User: How can a small helical protein grip a site that mixes exposed hydrophobic side chains, open loop backbone and acidic groups? The target is phenylacetate-CoA oxygenase subunit PaaJ from Bacillales, and the design is a 94-residue minibinder.

Target: METQIKVEEVWETLKQVKDPELPTVSIVEMGMVKDVRCHGQAVEVEIIPTFVGCPALELIKKDVVQHLKALFPEEQIKVRFVLDIPWTSDRISEEGRENLKKMGIAPPPREYQAGQKWIVKCPYCHSPKTVMENLFGPTACRSILYCTKCKNPFEAIKPV

Starting binder: SELRRIILFHRMMQIMSLVYAKVNGKVPDPNSFNYKDAEELVRSMPREEIYEIMREAKAKYGYPYPVSEEEIYEILDEGLEVFREMMREFYERQ

Advisor: It has to cover the greasy surfaces without leaving buried polar groups unpaired. All structures and binding effects here are computed, not measured.

User: The first trial makes binder mutations L3→F, S17→T, Y63→H and R93→Q. L3 grazes target L59, S17 hydrogen-bonds to target N134 and L135, Y63 to target E155, and R93 has no steady partner. Would the variant bind less well than the incumbent, the best design so far?

Advisor: Yes, far less well by prediction. No reliable pose emerges, and the four mutations cannot be separated.

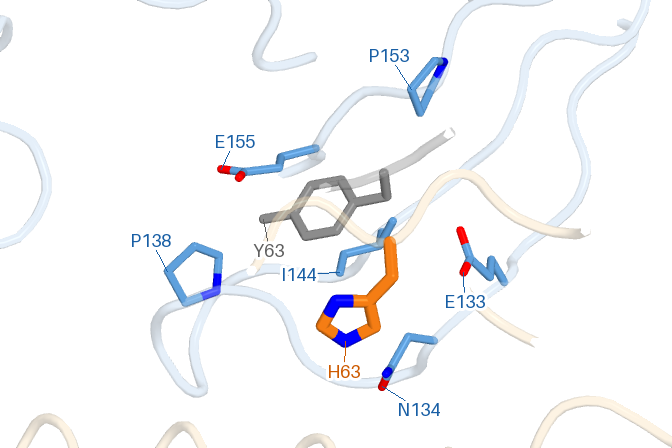
Y63→H overlaid near target I144, P153 and E155, with old side chains gray, new ones orange and target residues blue. Dashes in these pictures mark polar contacts in a single prediction; the discussion ignores those that don't recur across predictions.

User: Binder F90, in helix 4, rests on target G53. What does F90→L do to the interaction?

Advisor: It loosens the predicted interaction drastically, leaving no dependable pose. A flat ring may suit the exposed backbone at glycine better than a branched chain does.

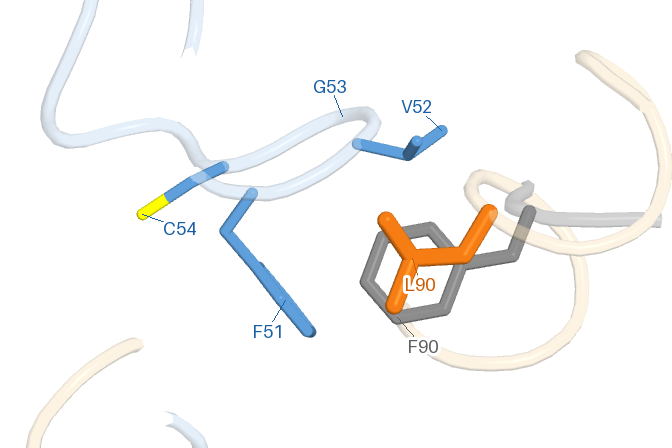
F90→L overlaid beside target F51 through C54.

User: Next come R11→F, L18→Y, D29→Y and Y35→L. Binder L18 touches target N134 and Y35 touches target F136; the others lack steady contacts. True or false: binding changes very little.

Advisor: False; predicted binding deteriorates sharply. The placement becomes uncertain, so the contacts cannot identify a cause.

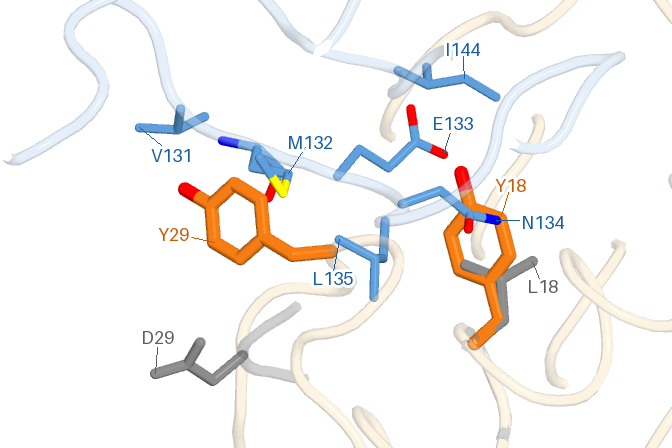
D29→Y and L18→Y overlaid near target V131 through L135.

User: Binder M13 lies against target F136 and A140, and L18 against target N134. M13→E with L18→I would impair recognition. True?

Advisor: True, predicted recognition is severely impaired, with no trustworthy pose. Burying a charge against nonpolar residues could be costly, though L18→I may contribute.

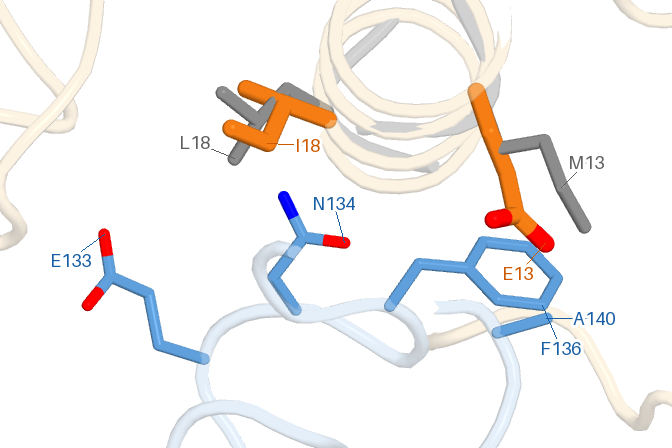
M13→E and L18→I overlaid near target N134, F136 and A140.

User: Take E2→Q, L3→V, Y35→F and Y61→F. The old residues touch target P55, L59 (faintly), F136, and E133 with Y146, respectively. Where does this land relative to the incumbent?

Advisor: Above it in predicted binding, so all four carry forward. Binder Q2 hydrogen-bonds to the target P55 backbone, V3 settles against target L59, and both phenylalanines keep the tyrosines' partners. A snugger start to helix 1 may help, but no mutation is isolated.

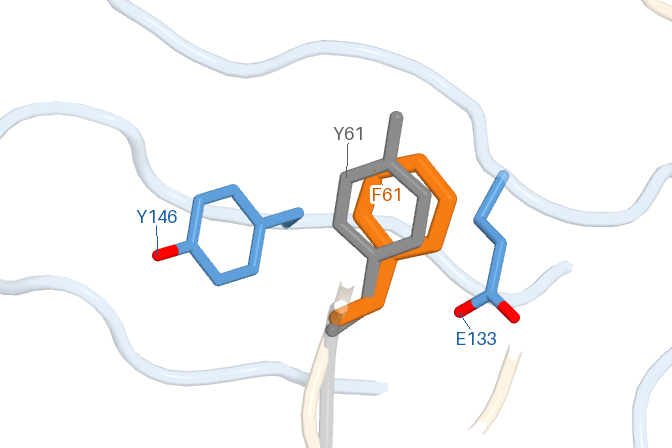
Y61→F beside target E133 and Y146.

User: Binder loop residues P30 and F33 cover target L135, and F33 also meets target F136. Do P30→K and F33→D enhance binding?

Advisor: No, predicted binding is greatly diminished, with no credible pose. Two charges probably make a poor cover for this hydrophobic pair.

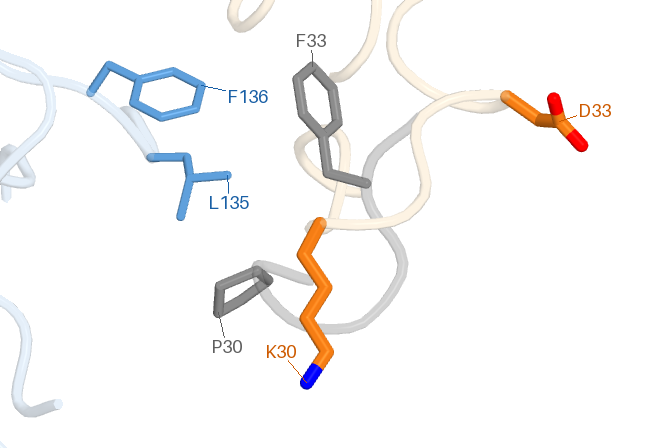
P30→K and F33→D overlaid near target L135 and F136.

User: Now P28→L, Y63→F, F90→V and R93→L. Binder P28 contacts target L135; Y63, target I144, P153 and E155; F90, now target F51; and R93 brushes target G53. Would this bind less well?

Advisor: Yes, less well in the prediction. Binder F63 keeps target I144 and P153 but loses the E155 hydrogen bond, while the other three only skim the target. The missing hydroxyl and reduced packing may both matter. A pose survives with valine at 90, so size alone doesn't explain leucine's earlier result.

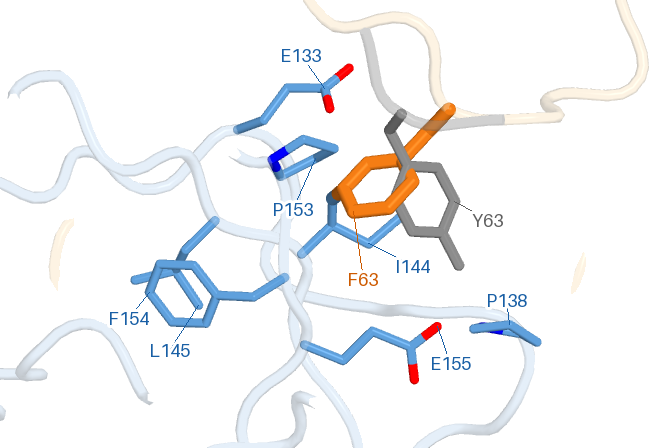
Y63→F among target I144, P153, F154 and E155.

User: Binder M13, S17 and F35 all touch target F136, and V27 lies across target M132, E133 and L135. What do M13→W, S17→I, V27→R and F35→Y do?

Advisor: They loosen the modelled interaction greatly, and no clear pose remains. Isoleucine cannot make serine's side-chain hydrogen bonds and tryptophan may crowd the site, but the blame cannot be assigned.

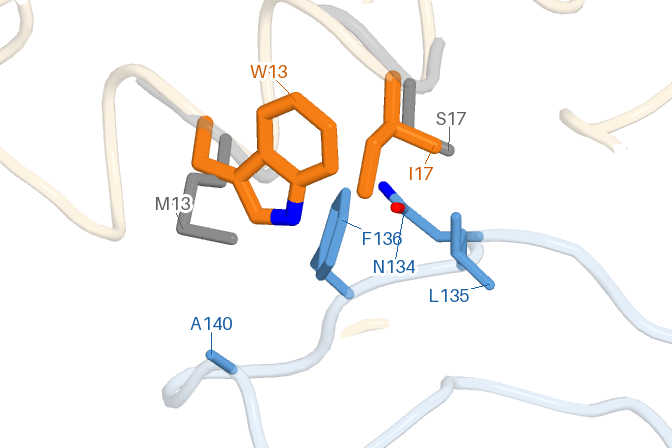
M13→W and S17→I overlaid near target N134, L135, F136 and A140.

User: Binder P28 leans on target L135. True or false: P28→A changes binding very little.

Advisor: True, as predicted, and the incumbent stays. Alanine scarcely reaches target L135, suggesting that this contact is dispensable.

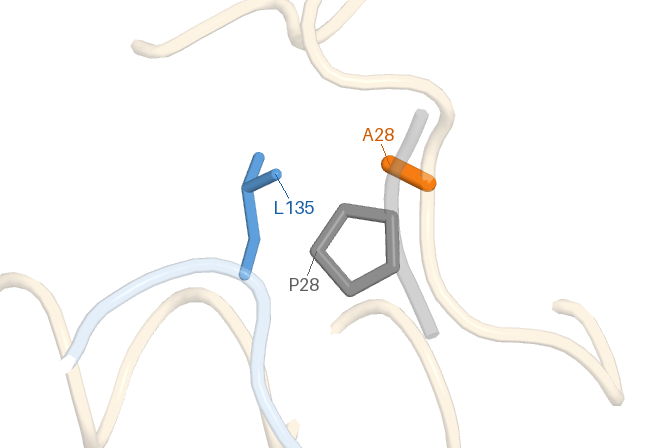
P28→A beside target L135.

User: Binder R93, near the chain's end, just brushes target G53. R93→Y would impair recognition. True?

Advisor: Not true; predicted recognition improves, making this the incumbent. Y93 itself has no steady target contact. Binder Y91 gains a hydrogen bond to the target F51 backbone, while binder F90 leaves F51 and binder Q14 loses its bond to target F136. The benefit is probably indirect, through a repositioned tail.

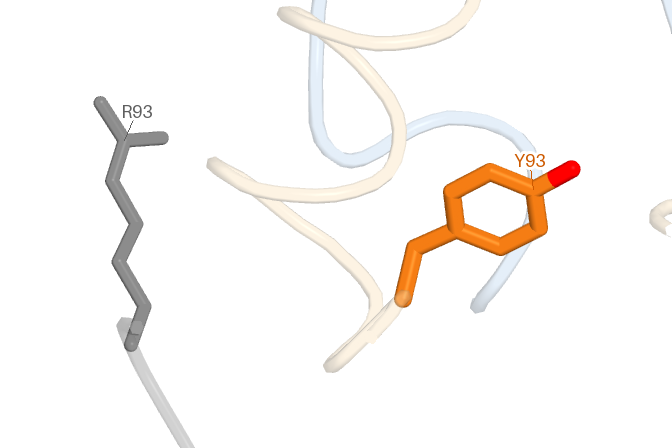
R93→Y, with no target residue close enough to draw.

User: Binder loop residue N31 has no steady partner. Where does N31→Q land?

Advisor: On par in predicted binding, so it is not kept. Glutamine only grazes target A114 and G115, apparently too lightly to matter.

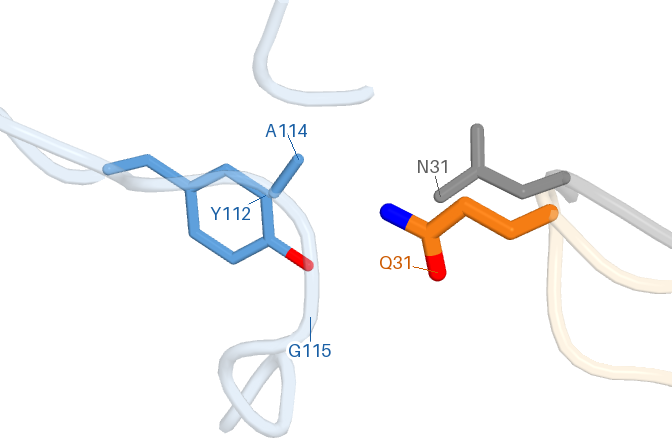
N31→Q near target Y112, A114 and G115.

User: Binder F35, in helix 2, sits against target F136. Does F35→Y enhance binding?

Advisor: No, predicted binding is diminished. Tyrosine still meets target F136 and binder Q14 regains its bond there, but binder Y91 loses its bond to target F51 and F90 leaves target C54. The hydroxyl may be awkward in this nonpolar spot, though the local contacts don't explain the loss.

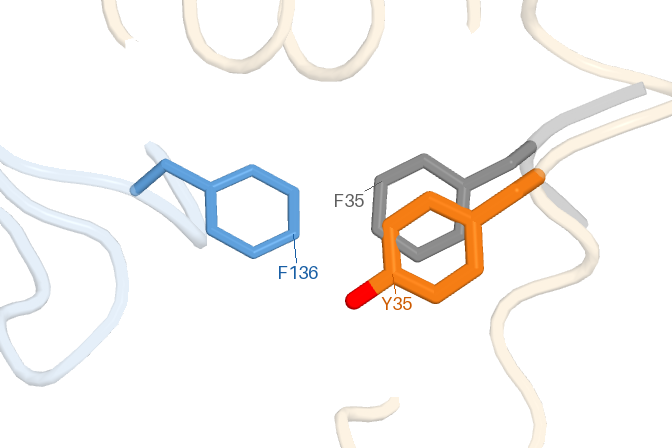
F35→Y against target F136.

User: Consider F9→V, H10→Y, M13→F and V27→M. Binder F9 grazes target P55, H10 hydrogen-bonds to target E21, M13 covers target F136 and A140, and V27 touches target M132, E133 and L135. Would this bind less well?

Advisor: Yes, far less well by prediction. The pose shifts: binder Y10 meets target F51 and A140, the other three lose steady contact, and helix 1 gives up contacts with target P55, A56 and L59. Larger rings may push that helix out of place.

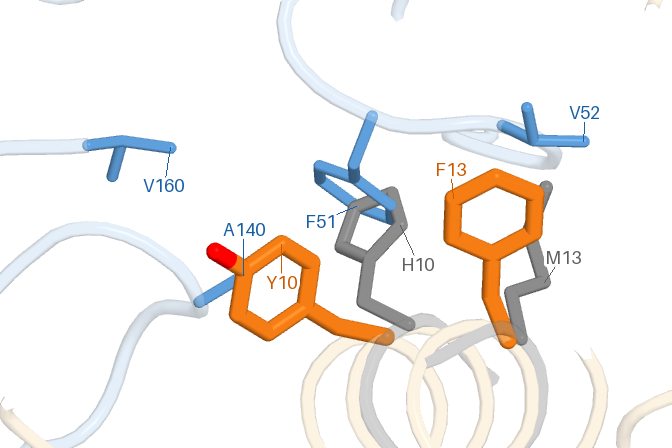
H10→Y and M13→F near target F51, V52 and A140.

User: Binder A57, in helix 3, scarcely reaches target E133. What does A57→L do?

Advisor: It loosens the predicted interaction. Leucine still only grazes E133, and elsewhere binder Q14 and P30 actually gain contacts. The contacts don't explain the decline.

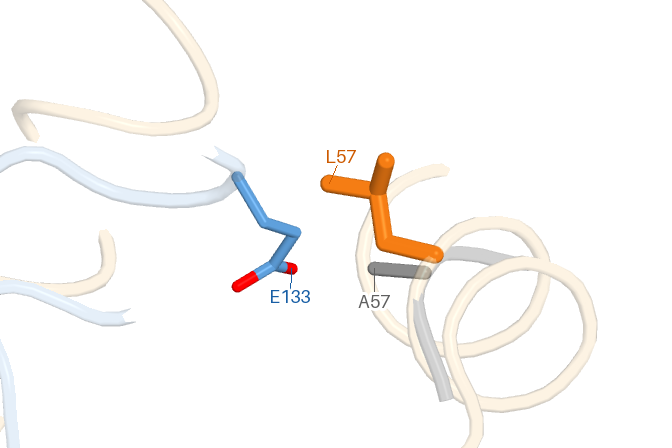
A57→L beside target E133.

User: Binder P28 now only skims target L135, and F61 rests on target E133 and Y146. True or false: P28→A with F61→R changes binding very little.

Advisor: False; predicted binding improves, and both carry forward. Binder A28 makes only faint contacts. R61 keeps both partners and forms a salt bridge with target E133, as does binder K60, while binder Y65 lets go of it. Since P28→A alone was neutral earlier, arginine's charge pairing is the likely cause.

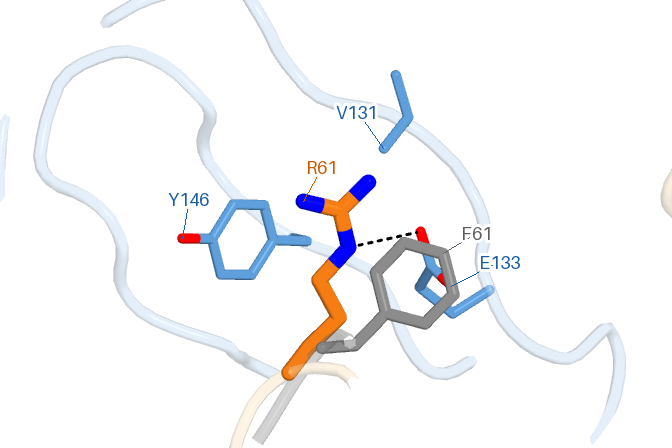
F61→R beside target V131, E133 and Y146.

User: Binder S17 hydrogen-bonds to target N134 and the L135 backbone, and Y63 to target E155. S17→E with Y63→P would impair recognition. True?

Advisor: True, predicted recognition suffers badly and the pose becomes unreliable. Glutamate may not fit serine's niche, and proline lacks tyrosine's aromatic ring and hydroxyl. Either could be responsible.

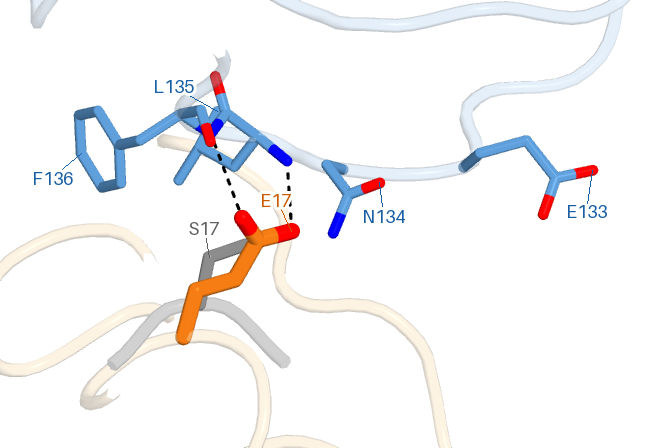
S17→E near target E133 through F136.

User: Binder Y91 hydrogen-bonds to the backbone of target F51 and V52 and also lies against target C54 and P55. Where does Y91→L land?

Advisor: Far below the incumbent in predicted binding. Leucine keeps no steady target contact, which suggests that tyrosine's reach and hydroxyl anchor the tail.

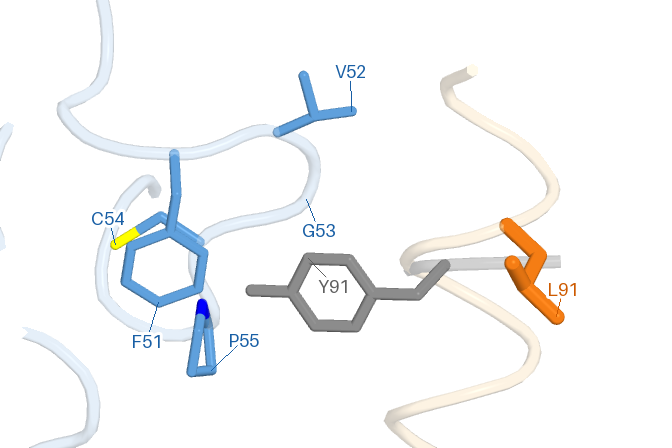
Y91→L beside target F51 through P55.

User: Which design is best overall, and what does this target want?

Advisor: The best carries Q2, V3, A28, F35, R61 and Y93. It is predicted to bind far better than the start, with a confidently modelled interface.

Final binder: SQVRRIILFHRMMQIMSLVYAKVNGKVADPNSFNFKDAEELVRSMPREEIYEIMREAKAKRGYPYPVSEEEIYEILDEGLEVFREMMREFYEYQ

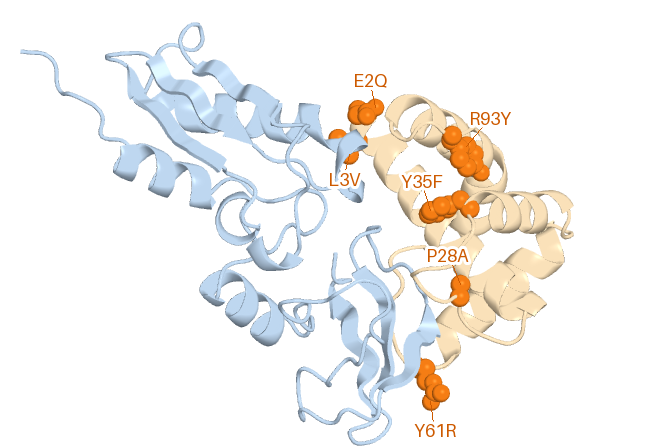
The final complex, target pale blue and binder pale orange, with side chains that differ from the start as orange spheres.

The predictions favor a nonpolar cover for target L135 and F136, supplied by binder M13, V27, P30, F33 and F35. Alongside it, binder Q14 and the small S17 hydrogen-bond to the target's N134 to G137 loop. Target E133 favors positive charge, from binder R61 and K60, while binder Y63 pairs with target E155 and H10 with target E21. The target's F51 to L59 stretch favors aromatic F90 and Y91 on the binder, with Q2, V3 and I6 fitted against its helix. Tyrosine at binder 93 seems to help indirectly.

The clearest things to avoid are leucine at binder 57, 90 or 91 and tyrosine at 35. Charges in the hydrophobic cover, bulkier residues at 10, 13 or 17, and replacing Y63 also look unfavorable, though those appear only in combination with other mutations.